# Side-chain edits to a minibinder against an Aspergillus cyanovirin-N domain protein

The binder covers a surface made mostly of loops on its target, a cyanovirin-N domain-containing protein from Aspergillus. Two adjacent tryptophans lead into a polar, aspartate-rich stretch, and the site also takes in a tyrosine-bearing loop and an arginine–tryptophan pair near the C-terminus.

Target sequence: MKLISTLIATTLALAASVRAADCTTGLNYCSGVLDDVDPRYNAIMRNLIIQRNGNNWWTDISDTPDNYLWHCESGGGLSIVRGCNYGCVNAGAGSSDYCRWQS

Starting 91-residue minibinder: VKKLEKDGWSVEVKEEDGMLYFKFRKIKDDGVEIIVKIAAPLDKNGDIPPKVMSSSRPQQSISDDEVREALEEALKIAKEIFEEYLAEKAQ

Backbone model:
């Protein structure tokens, strides 16, 4: 009993190592899926929106990554496919995501 | 920024640059968050159209019917607030 608890705690500490991960080149993603892949993508998405639309009140609180479809580029980079006015839908692993009520 | 609660929605309202901005947020019992964002021009005679956006978190956990219902609820509340705001400014 106590030995099992000690082993679990030791294993969890080793598993806490941070690893960078890339999205799969050529697939399209919702923001939440990219966050699950690697949290660094949040800043990348934010910066791309700012480059596109400027840094203002609207892009700060309303025009967020959740309202875009993202394309995974080679080397783990991103580009914007299009805006998703009614949100992005996660199509599951191995499939490209898509905008609700759009192509 | 004005904050209020109405019909299960948390609502933030801000005027900026001739626009009235709304952010609606609802958290369902299962923890799914629904957000509706509305931007409406204060000048009814201008050519700037209103803008509506919605999203959810997690992004796979809301049906089309739920999105339609959320949009309808938020637009109704936003219209009521918008008209009250205009009436106050007309005084």
């Amino acid at each position: 009993m106590k030995l099992i608890s000690t082993l679990i705690a030791t294993t969890l500490a080793l598993a806490a190592s941070v690893r960078a991960a890339d999205c799969t080149t050529g697939l399209n993603y919702c923001s939440g899926v990219l966050d699950d892949v690697d949290p660094r993508y949040n800043a990348i998405m934010r910066n791309l929106i700012i480059q596109r639309n400027g840094n203002n009140w609207w892009t700060d609180i309303s025009d967020t990554p959740d309202n875009y479809l993202w394309h995974c580029e080679s080397g783990g980079g991103l580009s914007i496919v299009r805006g998703c006015n009614y949100g992005c839908v996660n199509a599951g692993a191995g499939s490209s995501d898509y905008c609700r009520w759009q192509s | 920024v004005k904050k209020l609660e109405k019909d299960g929605w948390s609502v933030e309202v801000k005027e900026e640059d001739g626009m009235l901005y709304f952010k609606f947020r609802k958290i369902k019992d299962d923890g799914v968050e629904i957000i509706v964002k509305i931007a409406a021009p204060l000048d009814k005679n201008g050519d700037i159209p209103p803008k509506v956006m919605s999203s959810s978190r997690p992004q796979q956990s809301i049906s089309d019917d739920e999105v339609r219902e959320a949009l309808e609820e938020a637009l109704k509340i936003a219209k009521e607030i918008f008209e009250e705001y205009l009436a106050e400014k007309a005084q």

The structures here are computed rather than measured, so every effect on binding is a prediction. Each step edits the running best, initially the starting binder.

## Step 1: glutamate in place of Lys37

Lys37, on binder strand 4, rests against target Ser62 and hydrogen-bonds to its backbone and to target Asn67. Once glutamate is substituted, the binder is predicted to bind far more loosely. No reliable pose emerges. A negative charge probably sits badly near target Asp60, Asp63 and Asp66, and glutamate cannot replace lysine as a hydrogen-bond donor. Lys37 stays.

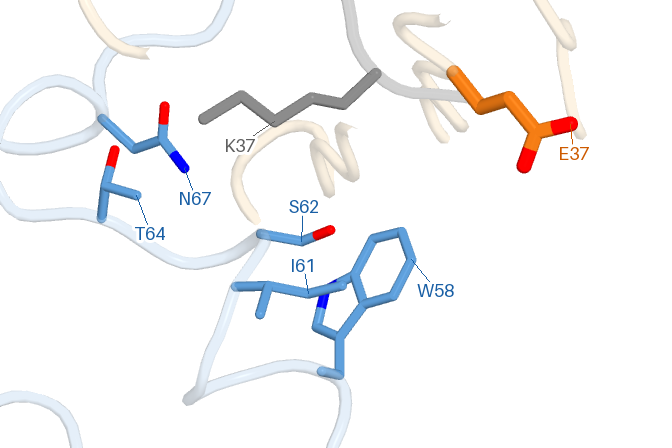
Glutamate (orange) in place of Lys37 (gray), with target residues including Trp58, Ser62 and Asn67 in blue. These views use one predicted model apiece and draw its polar contacts as dashes; the text goes by what most predictions agree on, which may be fewer bonds.

## Step 2: isoleucine in place of Ser54

Ser54, on binder strand 5, hydrogen-bonds through its backbone to target Asn67, Asn85 and Gly87. After the edit, the modelled binder holds the target more tightly than the running best does, and Ile54 is carried forward.

Ile54 keeps the bonds to Asn67 and Asn85, drops the one to Gly87 and packs against target Tyr86. The pose shifts: binder Lys23 reaches target Trp57, and binder Lys37 leaves target Ser62 and Asn67 for the Trp58 backbone. Isoleucine's hydrophobic bulk and preference for strands plausibly help, though the shift may contribute too.

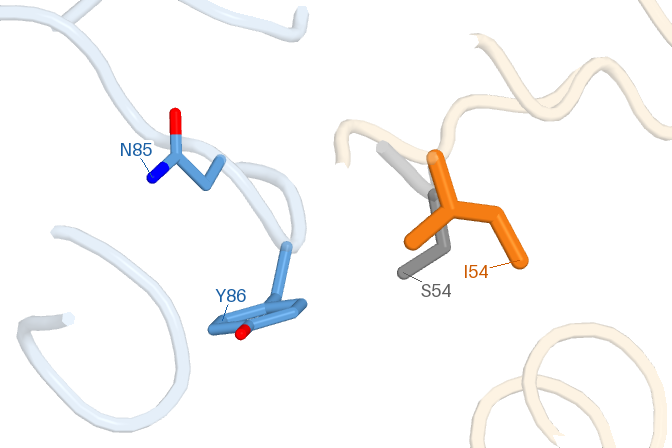
Isoleucine in place of Ser54, with target Asn85 and Tyr86.

## Step 3: glutamate in place of Asp64

Asp64, on binder helix 1, forms a salt bridge with target Arg100 and both touches and hydrogen-bonds to target Trp101. With glutamate, binding is expected to fall sharply relative to the running best. The variant cannot be placed with confidence. Since the charge is unchanged, the extra methylene probably pushes the carboxylate out of position. Asp64 stays.

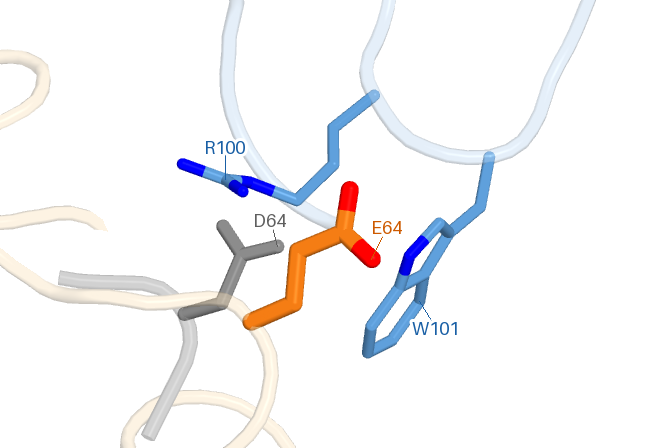
Glutamate in place of Asp64, with target Arg100 and Trp101.

## Step 4: methionine in place of Arg68

Arg68, a turn along the same helix, lies against target Trp101. The methionine variant, set against the running best, is predicted to be an equivalent binder. Met68 covers the same ring, and binder Lys37 regains contact with target Ser62. The packing apparently needs no positive charge. Arg68 is retained.

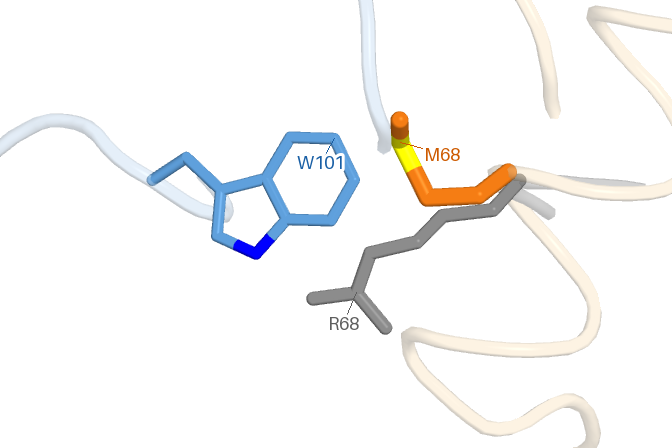
Methionine in place of Arg68, with target Trp101.

## Step 5: glutamine in place of Glu12

Glu12, on binder strand 2, hydrogen-bonds to target Trp57. If glutamine is introduced, the computed verdict for binding is essentially no change. Gln12 leans on the ring instead of bonding to it, suggesting that either contact serves. Glu12 stays.

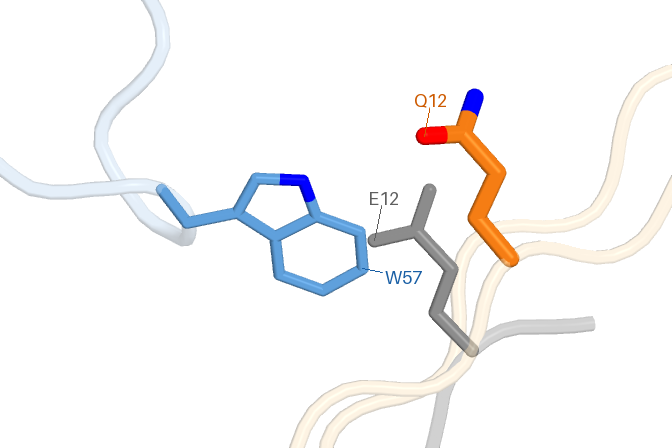
Glutamine in place of Glu12, with target Trp57.

## Step 6: methionine in place of Val1

Val1, at the binder's N-terminus, only grazes target Trp57. Once methionine takes its place, the binder is predicted to bind more tightly. Met1 and binder Glu12 now both pack against Trp57, and binder Arg57 meets target Asp63. The longer, flexible side chain likely covers indole surface that valine cannot reach. Met1 is carried forward.

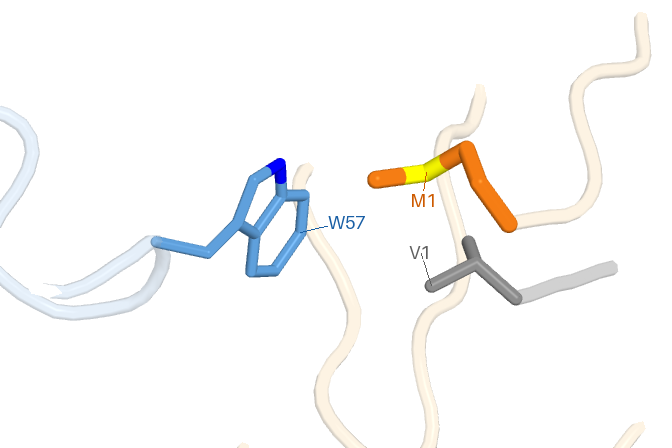
Methionine in place of Val1, with target Trp57.

## Step 7: glutamine in place of Ser63

Ser63, in the binder loop before helix 1, makes marginal contact with target Arg100. After the edit, the modelled binder holds on about as tightly as the running best. Gln63 remains peripheral. Binder Glu12, Ser55 and Gln59 gain contacts while Arg57 and Gln60 lose some, changes that may cancel. Ser63 is retained.

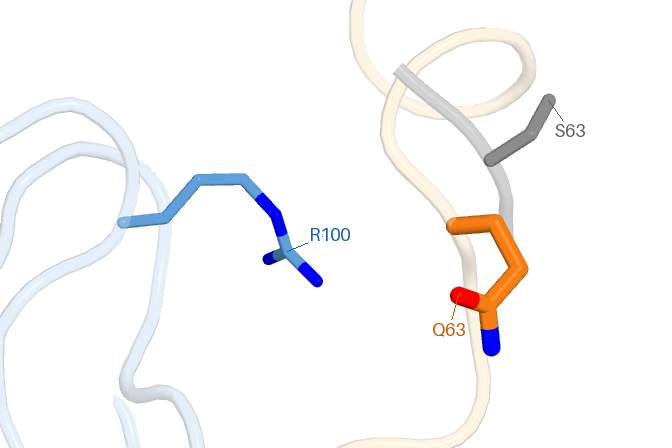
Glutamine in place of Ser63, with target Arg100.

## Step 8: glutamine in place of Lys14

Lys14, on binder strand 2, lies against target Trp57. With glutamine, binding is expected to stay level with the running best. Gln14 makes the same contact, which probably depends on the methylene groups that both residues have. Lys14 stays.

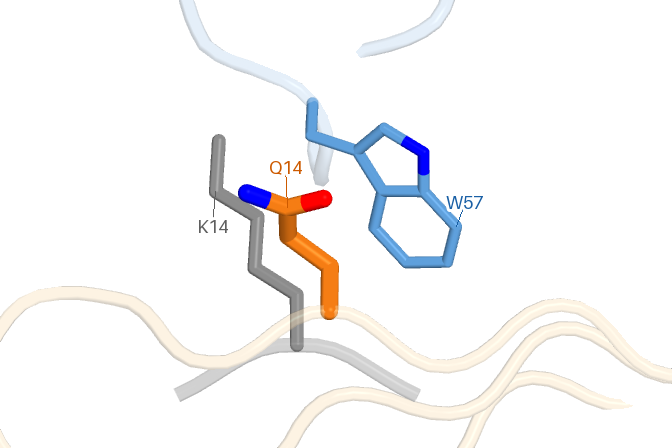
Glutamine in place of Lys14, with target Trp57.

## Step 9: leucine in place of Tyr21

Tyr21, on binder strand 3, contacts target Trp57 and Trp58. Set against the running best, the leucine variant is computed to be a comparable binder. Leu21 still touches both rings, while some contacts elsewhere rearrange. A nonaromatic hydrophobic side chain seems sufficient here. Tyr21 is retained.

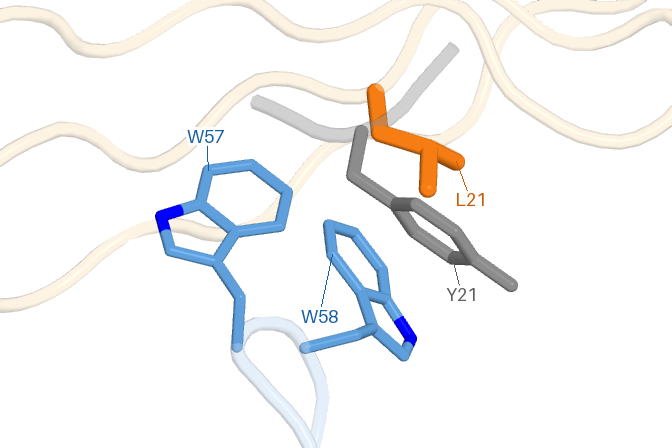
Leucine in place of Tyr21, with target Trp57 and Trp58.

## Step 10: tyrosine in place of Val67

Val67, on binder helix 1, sits against target Arg100 and Trp101. If tyrosine is introduced, the predicted verdict is severe impairment. Tyr67 keeps Trp101 but loses Arg100, and binder Ile35 and Arg57 lose contact with target Asp63, despite some gains elsewhere. The ring is probably too large for the space valine fills. Val67 stays.

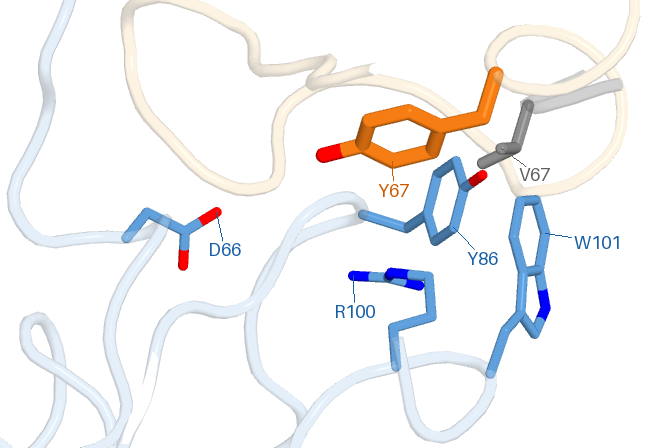
Tyrosine in place of Val67, with target Asp66, Tyr86, Arg100 and Trp101.

## Step 11: glycine in place of Ile54

Binder Ile54 touches target Tyr86 and bonds through its backbone to target Asn67 and Asn85. Once glycine is substituted, the binder is predicted to bind far more loosely. No trustworthy pose is found. Glycine could make the same backbone bonds, but it removes the packing and probably loosens the strand that presents them. Ile54 stays.

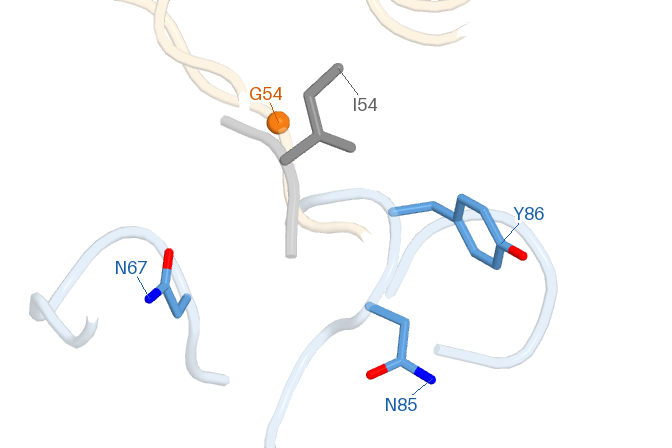
Glycine in place of Ile54, with target Asn67, Asn85 and Tyr86.

## Step 12: lysine in place of Gln60

Gln60, in the binder loop after strand 5, touches target Val89 and hydrogen-bonds to the backbone of target Asn90. After the edit, the predicted grip is about as tight as that of the running best. Lys60 only brushes Asn90, so those particular contacts appear dispensable. Gln60 is retained.

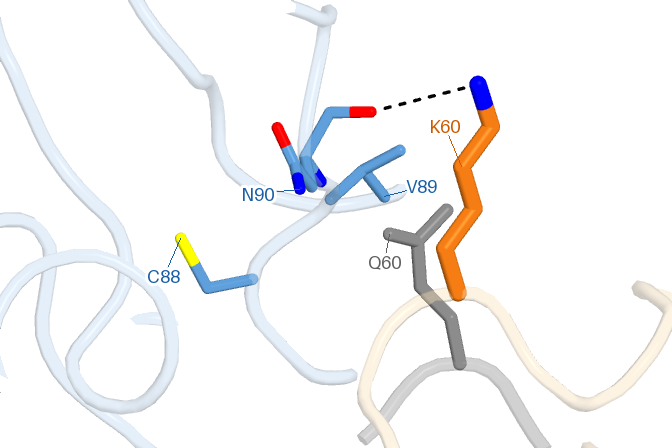
Lysine in place of Gln60, with target Cys88, Val89 and Asn90.

## Step 13: phenylalanine in place of Lys51

Lys51, on binder strand 5, touches target Trp58 in the starting design but has no consistent partner in the running best. With phenylalanine, binding is expected to increase, and Phe51 is carried forward.

Phe51 and binder Lys23 both settle against Trp58. Binder Val52 and Glu12 gain hydrogen bonds to target Asn85 and Trp57 respectively, while binder Ile35 and Arg57 give up contacts around target Ser62 and Asp63. An aromatic ring likely covers the indole more steadily than a mobile, charged chain.

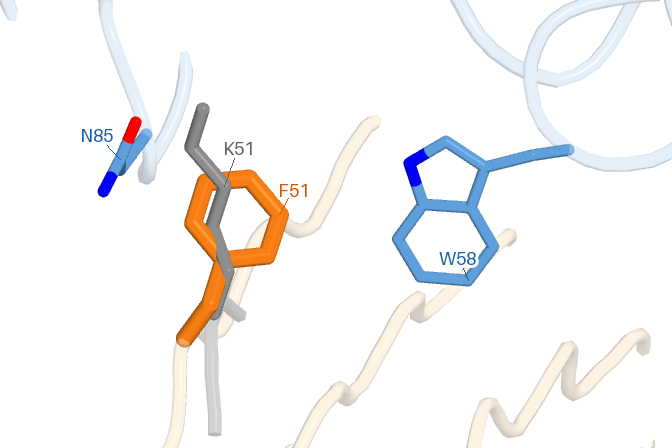
Phenylalanine in place of Lys51, with target Trp58 and Asn85.

## Step 14: leucine in place of Ile62

Ile62, in the binder loop before helix 1, makes a backbone hydrogen bond to target Arg100. The leucine variant is a predicted equal of the running best. The bond persists, presumably because it needs no particular side chain, and binder Ser55 picks up target Asp66. Ile62 stays.

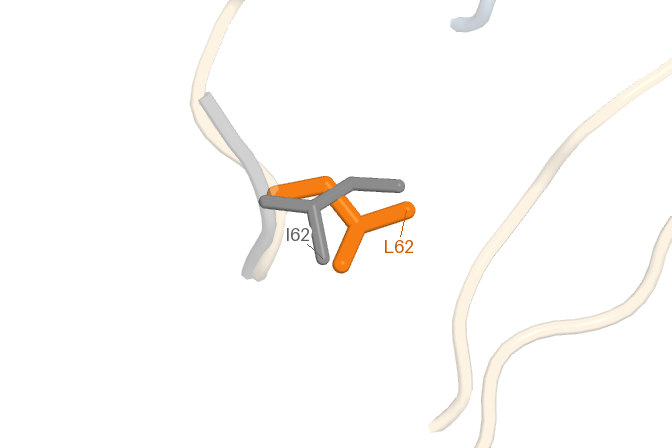
Leucine in place of Ile62, with no target residue near enough to draw.

## Step 15: glycine in place of Gln60

In the running best, binder Gln60 now rests on target Cys30 and hydrogen-bonds to the backbone of target Gly32. If glycine is introduced, the computed verdict is a large loss of binding.

Gly60 merely skims target Cys88, Val89 and Arg100. Across the interface, binder Glu12 and Lys23 lose contacts with target Trp57, although binder Lys37 gains hydrogen bonds. Since lysine is tolerated here with little contact, greater loop flexibility may be the cause. Gln60 stays.

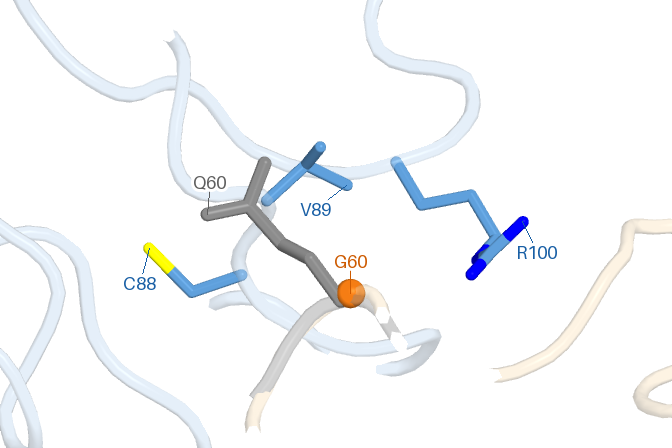
Glycine in place of Gln60, with the old binder laid onto the new pose beside target Cys88, Val89 and Arg100.

## Step 16: proline in place of Ile35

Ile35, on binder strand 4, touches target Ser62. Once proline takes its place, the binder is predicted to bind much more loosely. Its position on the target becomes uncertain. Proline lacks an amide hydrogen and restricts the backbone, so it probably distorts the strand that also carries Lys37. Ile35 stays.

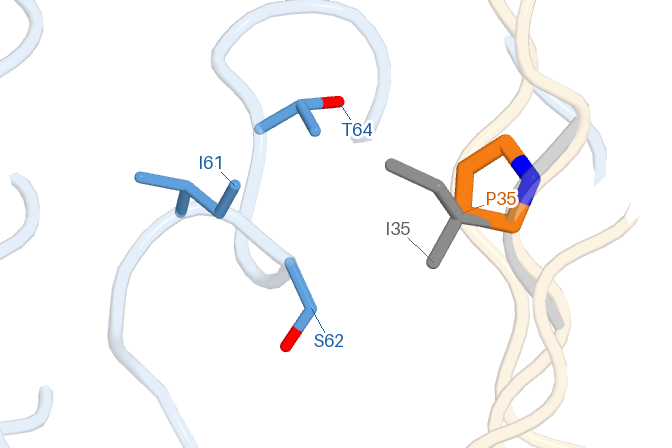
Proline in place of Ile35, laid onto the earlier design's pose beside target Ile61, Ser62 and Thr64.

## Step 17: tyrosine in place of Asp64

Binder Asp64 still pairs with target Arg100 and hydrogen-bonds to target Trp101. After the edit, the modelled binder holds on far more loosely than the running best. No dependable pose results. Tyrosine removes the charge and adds bulk; together with the glutamate result, this suggests that the site needs a short acid. Asp64 stays.

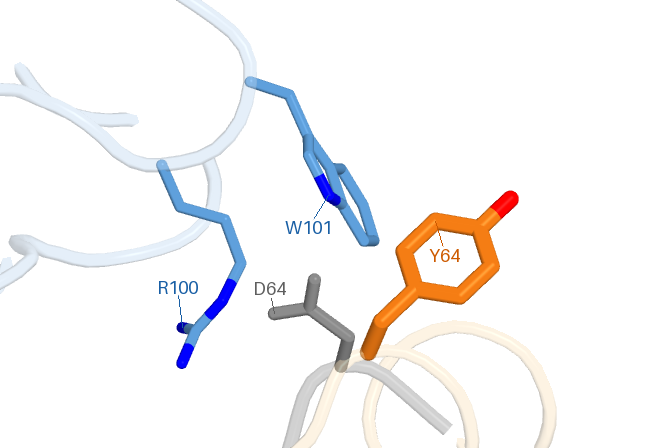
Tyrosine in place of Asp64, laid onto the earlier design's pose beside target Arg100 and Trp101.

## Step 18: isoleucine in place of Leu71

Leu71, on binder helix 1, lies against target Tyr86. With isoleucine, binding is expected to remain level. Ile71 keeps that contact, though binder Val52 and Ser55 lose hydrogen bonds to target Asn85 and Asn67. Either isomer seems to cover the ring adequately. Leu71 is retained.

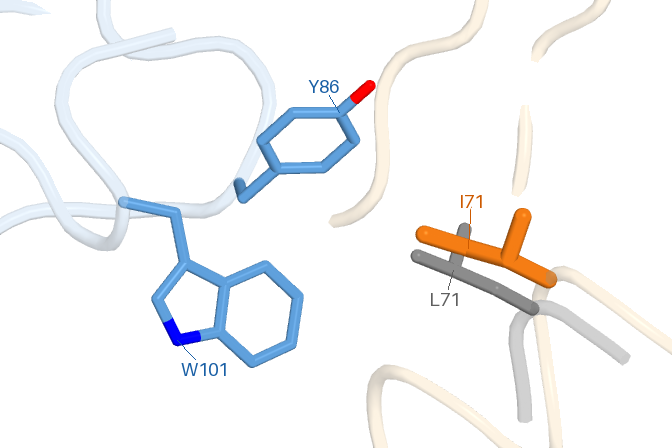
Isoleucine in place of Leu71, with target Tyr86 and Trp101.

## The overall best: Met1, Phe51 and Ile54

The best design has methionine in place of Val1, phenylalanine in place of Lys51 and isoleucine in place of Ser54. It is predicted to bind far better than the start, with a confidently modelled interface.

Final sequence: MKKLEKDGWSVEVKEEDGMLYFKFRKIKDDGVEIIVKIAAPLDKNGDIPPFVMISSRPQQSISDDEVREALEEALKIAKEIFEEYLAEKAQ

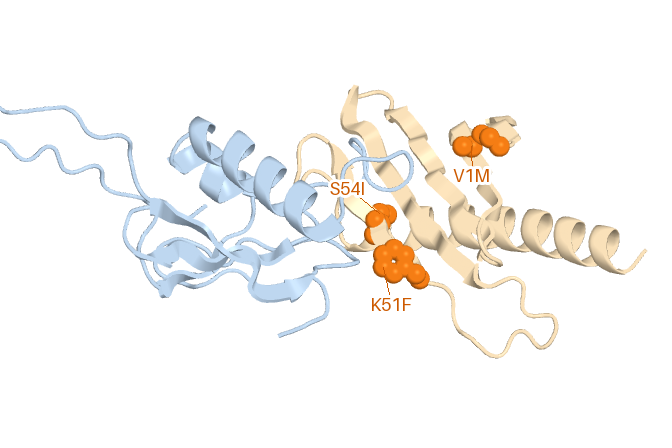
The final complex, with the target pale blue, the binder pale orange and the side chains that differ from the start as orange spheres.

## What this target wants from a binder

The predictions favor hydrophobic cover for the target's aromatic rings: binder Met1 on Trp57, Phe51 on Trp58 and Ile54 on Tyr86, with the backbone of binder strand 5 bonded to target Asn67 and Asn85. At target Arg100 and Trp101, they favor a short acid at binder position 64 and a compact hydrophobic residue at 67. Beside the target's acidic loop, they prefer lysine to glutamate at binder position 37.

Binder positions 12, 14, 21, 62, 63, 68 and 71 each tolerate the one alternative tried, and position 60 accepts glutamine or lysine. The predictions argue against charge reversal at 37, larger side chains at 64 or 67, and residues likely to unsettle the binder's backbone: glycine at 54 or 60, and proline at 35.